Side-chain changes in a minibinder against a SnoaL-like polyketide cyclase

The target is a SnoaL-like polyketide cyclase from Pseudomonadota.

Target sequence: MSNATLDANKALVLAHYDAVTNRLDPDAIRAQLASDFFDHAAGKRMSAEEVIAHATALHETFADLSAVAECLVAERDIVAGRFVWRGRHRSPWRGIAPTGRHVEFRGMTFWRIHDGKISERWAEIDFVDLERQLKD

Starting binder sequence: SLLKAPGREPTINDLKAIYLALKVRRFRHEVRELAEKRRRGEASDADRAREARLRAAIPRLLDAIAAILVNPPEFDPSMLNIGFSN

Modelled complex:
Amino acid sequence: MSNATLDANKALVLAHYDAVTNRLDPDAIRAQLASDFFDHAAGKRMSAEEVIAHATALHETFADLSAVAECLVAERDIVAGRFVWRGRHRSPWRGIAPTGRHVEFRGMTFWRIHDGKISERWAEIDFVDLERQLKD
Amino acid sequence: SLLKAPGREPTINDLKAIYLALKVRRFRHEVRELAEKRRRGEASDADRAREARLRAAIPRLLDAIAAILVNPPEFDPSMLNIGFSN
């Protein structure tokens, strides 16, 4: 795998985070995902429209939503990252009524890239810590 | 943050270890919740099966983390699915 390809794969993942969390951009999301995209965290294939729906719900749940890469590594066809999400809790989340609290939570995500598109996702987001912040 | 740390750049196996550690944290939290439900007499057969599955997966995750820290293998994405969580 060339360094140029590894850099392009990282840029695609960063653009995807931008489209999902920083800007909610449905056209970008549609362009970034492979037609056979599989989300291992959801345990199923997800269409671009399903991803857009989840991104929309995320923005409704957290005002001023942002995500920043603290670390991003590409090897072969995989991009792995540690991301930090920030926002303000304004709508019910997992049975917790809106608190108005500012939150900061982290997660690890892995992405497989095929033919310049995102084909698979794995994620472990520290929702235990998020829950603690909201109930504190 | 690994992005701000001096020294060598992190490898994909370094990030895999952190990912698996987060999965252990999530599994332990769910096991605690399921165990509480069981102690209250409220656990279904599915709840008990899931508690058992998660309890069995935790040592496998810890072994995988330890293996990465001692002698990191060639990266294999299938290990990201230990315990299969939705």

Each outcome is a prediction drawn from a modeled interface, so structures and results alike are computed, not measured.

Variant 1. With the starting binder as the reference, what does L15N in its first helix do?

Prediction: The change greatly destabilizes the complex. Binder Leu15 lies against a nonpolar patch formed by target Cys71, Val73, Ala80 and Met108. With asparagine, the binder cannot be placed reliably, so its new contacts are unknown. A polar amide is probably costly to bury here.

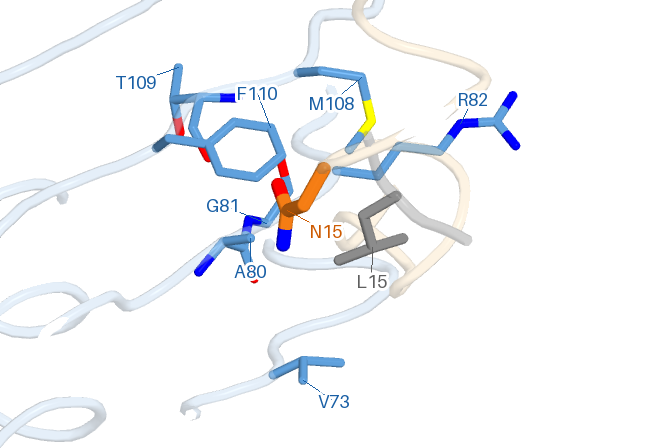
L15N laid onto the earlier pose, with the old side chain gray, the new one orange, and target residues including Val73, Ala80 and Met108 blue. Here and below, any dashes link polar atoms that lie close in one sampled model; the discussion ignores those that don't recur across predictions.

Variant 2. How does L80I, in the binder's third helix, compare with the reference?

Prediction: Stability is about the same. Binder Leu80 touches target Phe110 and Trp122, whereas isoleucine keeps only Trp122. Binder Ile12 also shifts its contacts, and binder Glu74 loses its salt bridge to target Arg76. These differences seem tolerable, but Leu80 stays.

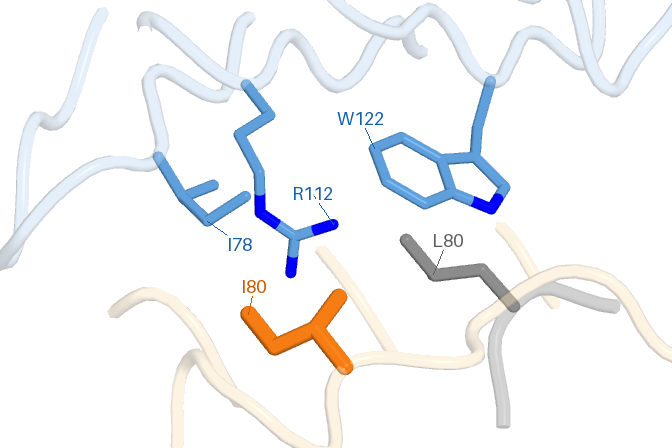
L80I near target Ile78, Arg112 and Trp122, with the old binder laid onto the new pose.

Variant 3. What happens when Y19F removes a hydroxyl from the first helix?

Prediction: The complex is expected to be about as stable as before. Like binder Tyr19, phenylalanine meets target Met108, Phe110, Trp122, Ala123 and Glu124, suggesting that the ring does most of the work in this design. Binder Ser1 also gains a hydrogen bond to target Arg82. The change is not kept.

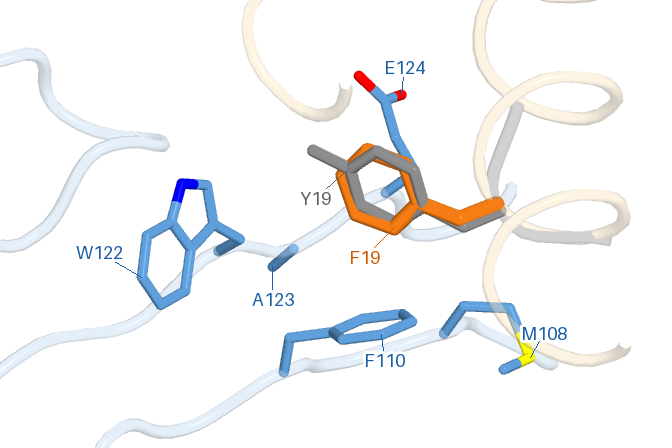
Y19F among target Met108, Phe110, Trp122, Ala123 and Glu124.

Variant 4. What is the effect of L3S, in the binder's N-terminal loop?

Prediction: Modeled stability hardly moves. Binder Leu3 rests on target Cys71, while serine finds no lasting partner. This loop contact appears dispensable, and the reference stands.

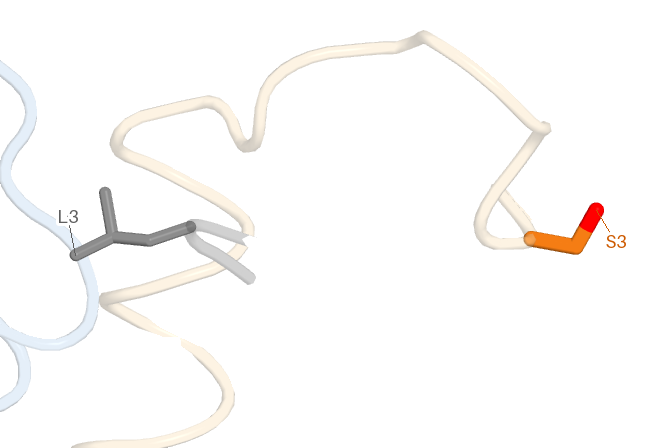
L3S with the old binder laid onto the new pose and no target residue close enough to be drawn.

Variant 5. R25E reverses a charge in the first helix. What follows?

Prediction: Little difference in stability is expected. Binder Arg25 lies against target Asp126 and Val128 and forms a salt bridge with the aspartate. Glutamate keeps none of this, so the pairing seems to contribute little, perhaps because water competes for both charges. Arg25 remains.

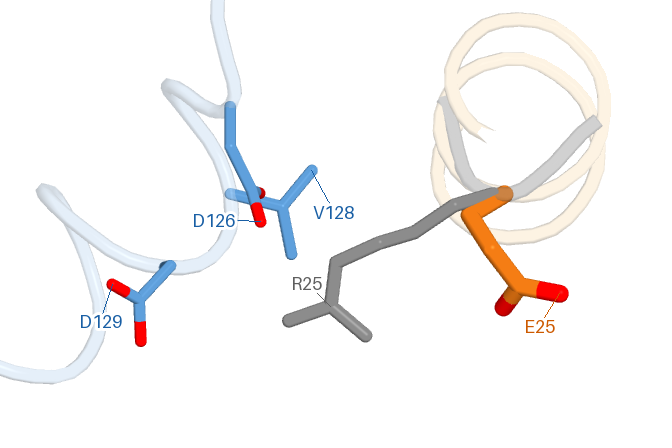
R25E near target Asp126, Val128 and Asp129.

Variant 6. What about R25H at the same position?

Prediction: Computed stability is again essentially unchanged. Histidine keeps arginine's contact with target Val128 but gives up Asp126. Both replacements thus suggest that this salt bridge is optional, and neither is adopted.

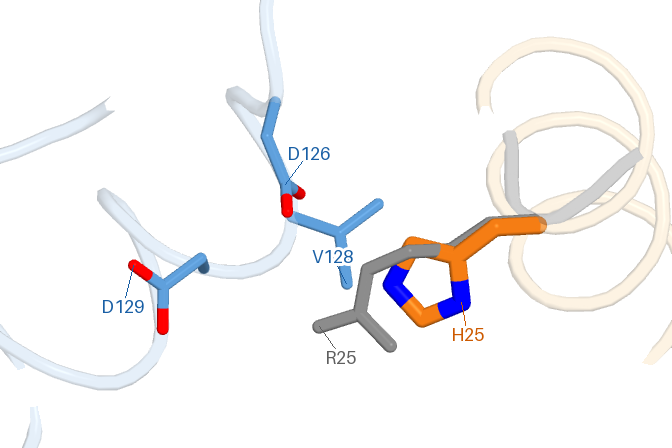
R25H beside target Asp126, Val128 and Asp129.

Variant 7. How does the complex respond to L15S in the first helix?

Prediction: Serine is predicted to destabilize it. Of leucine's target partners, it loses Cys71, Val73 and Ala80 and retains Met108, while adding Phe110. Binder Ile12 and Leu22 lose some of their packing too. As with asparagine, a smaller, polar side chain probably cannot cover this nonpolar patch, and Leu15 stays.

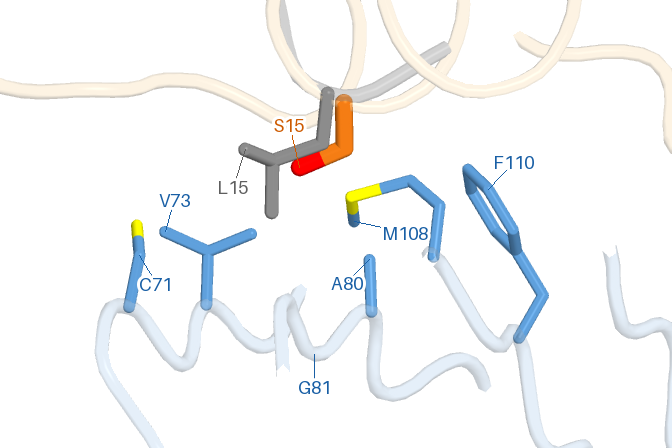
L15S with target Cys71, Val73, Ala80, Met108 and Phe110.

Variant 8. N81D puts a negative charge in the third helix. How does it fare?

Prediction: It is roughly neutral. Binder Asn81 forms a hydrogen bond with target Trp122, whereas aspartate only grazes that residue and target His40. The bond appears to matter little, and the starting design is still the reference.

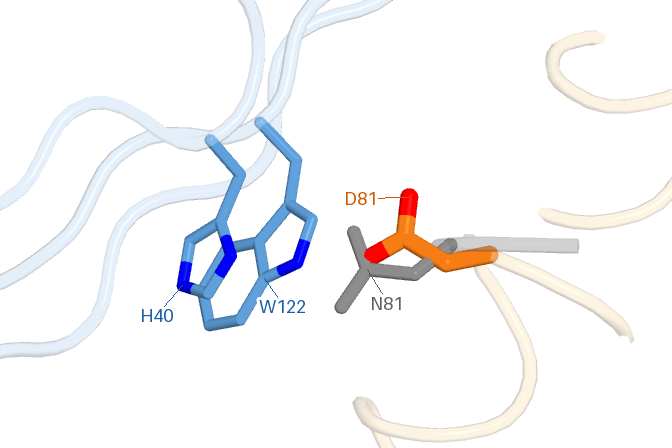
N81D near target His40 and Trp122.

Variant 9. What does I12Y, early in the first helix, do?

Prediction: It is predicted to stabilize the complex. Binder Ile12 contacts target Glu75, Ile78 and Ala80. Tyrosine keeps the first two and, in this model, exchanges Ala80 for Phe110. Binder Phe75 moves from target Phe110 to Glu75 and Arg76, while binder Pro77 leaves target Trp122. A large ring with a polar tip plausibly suits a site spanning nonpolar and acidic residues. This variant becomes the reference.

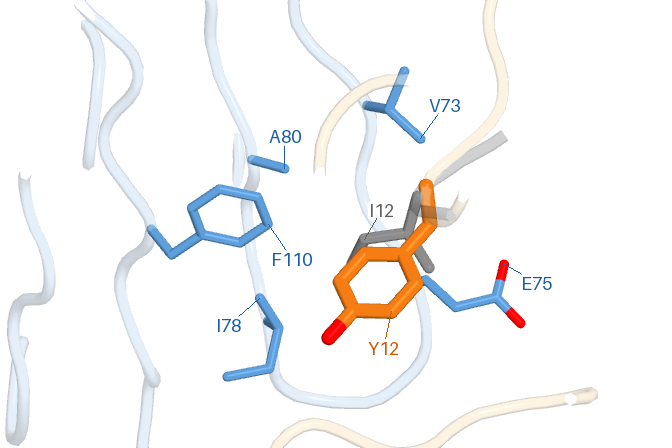
I12Y among target Val73, Glu75, Ile78, Ala80 and Phe110.

Variant 10. With binder Tyr12 in place, what is the effect of Y19F?

Prediction: This time the change is expected to destabilize the complex. The ring keeps the same target partners. Elsewhere, binder Lys23 gains a salt bridge to target Glu124, binder Pro77 regains target Trp122, and binder Ser85 leaves target His40. These contacts do not clearly explain the result, but a change that is neutral in one design need not be in another. Tyr19 is retained.

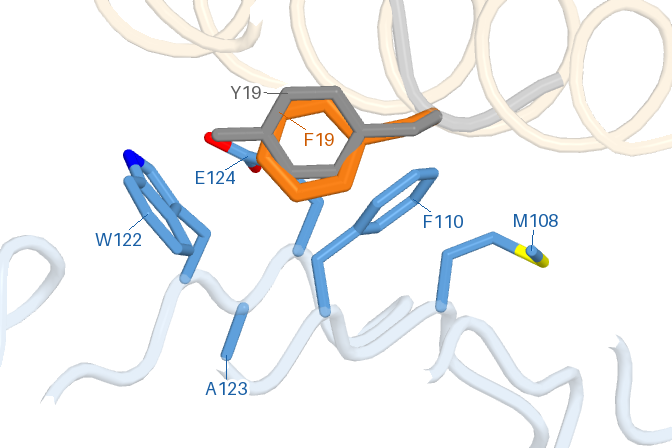
Y19F beside target Met108, Phe110, Trp122 and Glu124.

Variant 11. K23R exchanges one basic residue for another in the first helix. What results?

Prediction: Stability stays close to that of the reference. Binder Lys23 touches target Glu124, and arginine adds a salt bridge to that contact. Binder Phe84 also replaces Ser85 against target His40. The extra pairing may add little because binder Arg26 already pairs with the same glutamate. Lys23 stays.

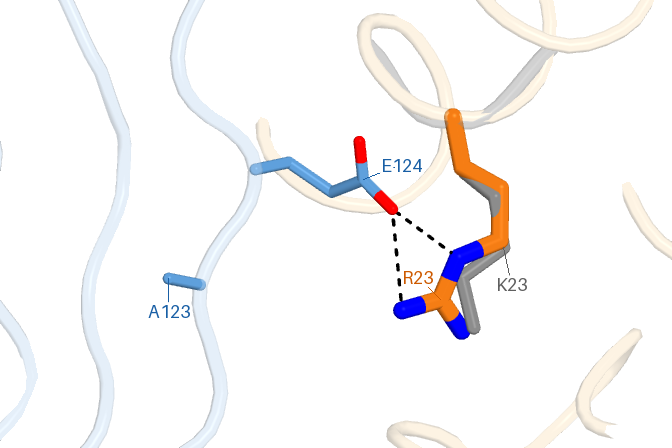
K23R next to target Ala123 and Glu124.

Variant 12. How does Y19I, in the first helix, compare with the reference?

Prediction: It strongly destabilizes the modeled complex. Isoleucine still meets target Met108, Phe110, Ala123 and Glu124, but lacks tyrosine's contact with Trp122. Further along the helix, binder Leu22 and Arg25 lose packing with target Gly107 and Asp126, respectively, and new contacts from binder Leu3 and Leu15 do not compensate. Since phenylalanine costs less, the reach and flat face of an aromatic ring probably matter here. The change is dropped.

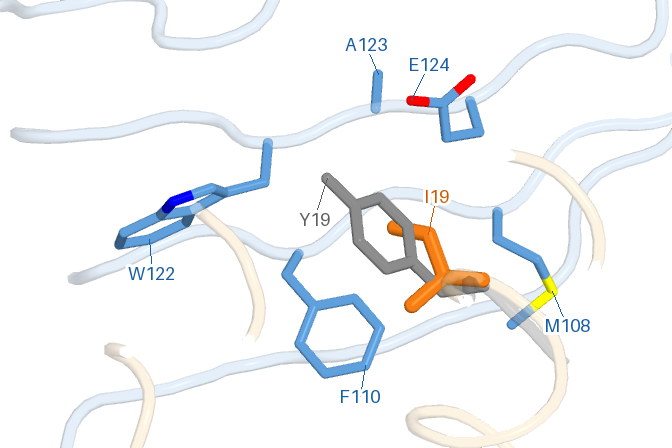
Y19I among target Met108, Phe110, Trp122, Ala123 and Glu124.

Variant 13. What happens with P77R in the third helix?

Prediction: The complex is destabilized. Binder Pro77 sits against target Ile78. Arginine preserves that contact and forms a salt bridge with target Asp77, but also approaches the positive charge of target Arg112. Repulsion, or the loss of proline's backbone restraint, may outweigh the new pairing. The reference keeps its proline.

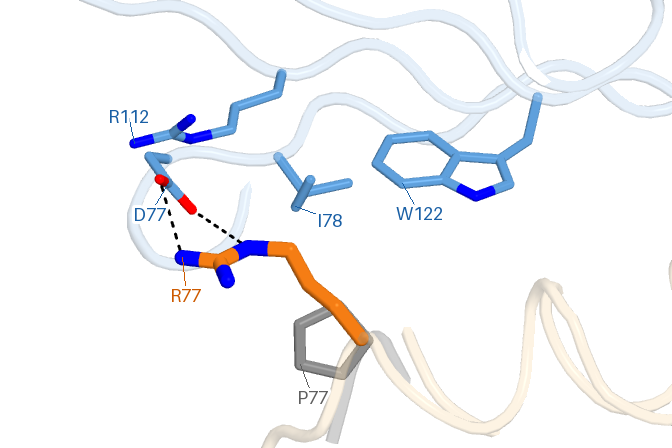
P77R with target Asp77, Ile78, Arg112 and Trp122.

Variant 14. L80M places an unbranched side chain in the third helix. What is its effect?

Prediction: Methionine is expected to destabilize the complex. It touches target Phe110 and Trp122 just as leucine does, so the local contacts offer no explanation. Among other shifts, binder Phe75 returns to target Phe110 and leaves Glu75 and Arg76. That rearrangement or methionine's flexibility could be responsible, given that branched isoleucine is tolerated in the starting design. Leu80 remains.

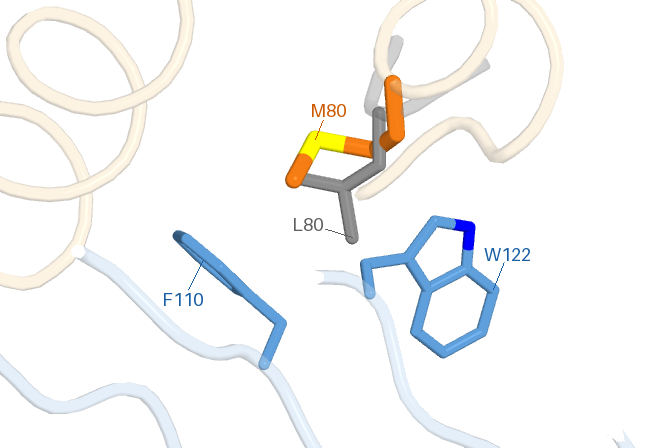
L80M against target Phe110 and Trp122.

Variant 15. How does F75M, in the loop before the third helix, fare?

Prediction: The change destabilizes the modeled complex. Binder Phe75 spans target Glu75, Arg76 and Ile78, while methionine reaches only Glu75. The broad, rigid ring likely covers this surface better than a slender chain can, and it is retained.

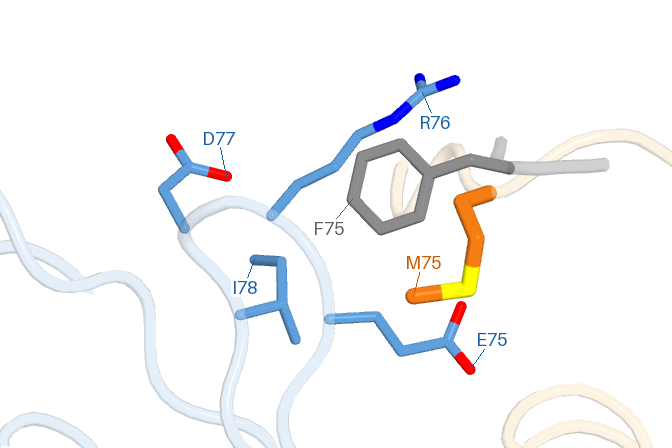
F75M near target Glu75, Arg76, Asp77 and Ile78.

Variant 16. What does R26Y in the first helix do?

Prediction: It is predicted to destabilize the complex severely. Binder Arg26 forms a salt bridge with target Glu124, whereas tyrosine only brushes target Arg94 and Val128. Binder Lys23 picks up a bridge to the glutamate without rescuing the design. This suggests that a positive charge matters specifically at position 26, although tyrosine's shape may also fit poorly. Arg26 stays.

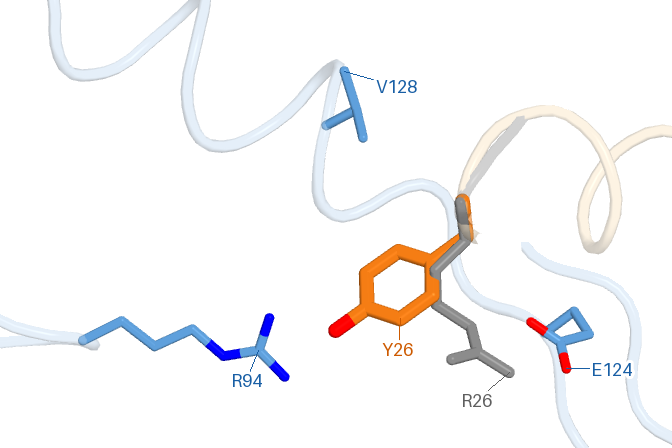
R26Y with target Arg94, Glu124 and Val128.

Variant 17. K16V puts a short, nonpolar side chain in the first helix. What follows?

Prediction: Valine is predicted to stabilize the complex. Both it and binder Lys16 lie against target Phe110, and elsewhere binder Ser85 shifts its packing from target His40 to Ala41. The contacts alone do not explain the gain, but valine may cover the aromatic ring without drawing a charge away from water. This variant, which also carries I12Y, becomes the reference.

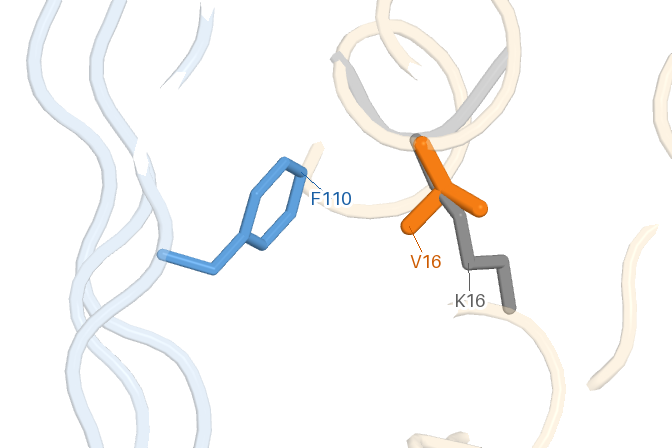
K16V beside target Phe110.

Variant 18. What is the effect of L2E, in the N-terminal loop?

Prediction: Expected stability is much the same. Binder Leu2 has no persistent contact with the target, and glutamate only skims target Arg82 and Arg106. The charges are complementary, but so marginal an encounter probably contributes little. The change is not kept.

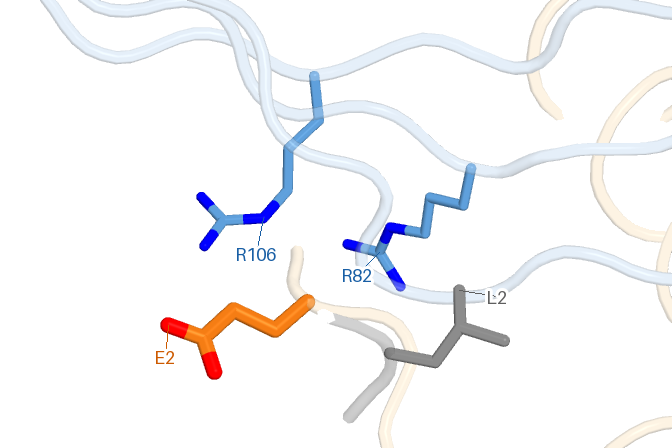
L2E near target Arg82 and Arg106, with the old binder laid onto the new pose.

The best design overall is variant 17, which combines I12Y and K16V. It is predicted to form a far more stable complex than the starting binder, and its interface is modeled with confidence.

Final binder sequence: SLLKAPGREPTYNDLVAIYLALKVRRFRHEVRELAEKRRRGEASDADRAREARLRAAIPRLLDAIAAILVNPPEFDPSMLNIGFSN

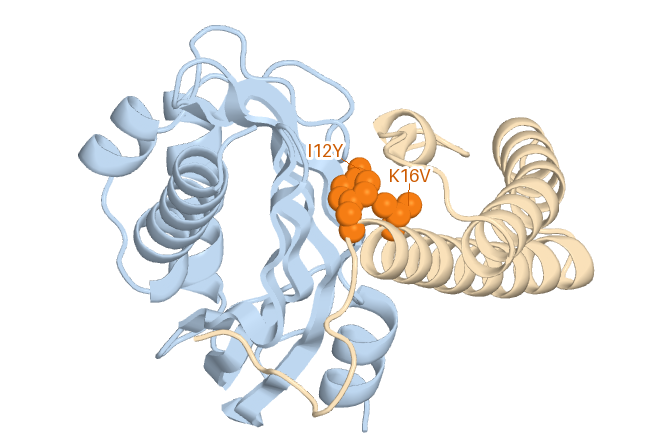
The whole final complex, with the target pale blue, the binder pale orange, and the changed side chains Tyr12 and Val16 as orange spheres.

The predictions favor a binder whose first helix lays a largely nonpolar face across the target's strands. On that face they prefer tyrosine at position 12, reaching target Glu75, Ile78, Ala80 and Phe110 in the final model, and leucine at 15, covering target Cys71, Val73, Ala80 and Met108. They also favor valine over lysine at 16, against target Phe110, and an aromatic ring at 19, preferably tyrosine, that extends to target Trp122. Beyond the helix, they support keeping the ring of binder Phe75, the rigid Pro77 and a branched nonpolar residue at 80.

Among the charged contacts tested, the predictions point to binder Arg26 with target Glu124 as the one to preserve, while binder positions 2, 3, 23, 25 and 81 tolerate the changes tried. They disfavor small polar residues at binder position 15, loss of the ring at 19, tyrosine at 26, methionine at 75 or 80, and arginine at 77 beside target Arg112.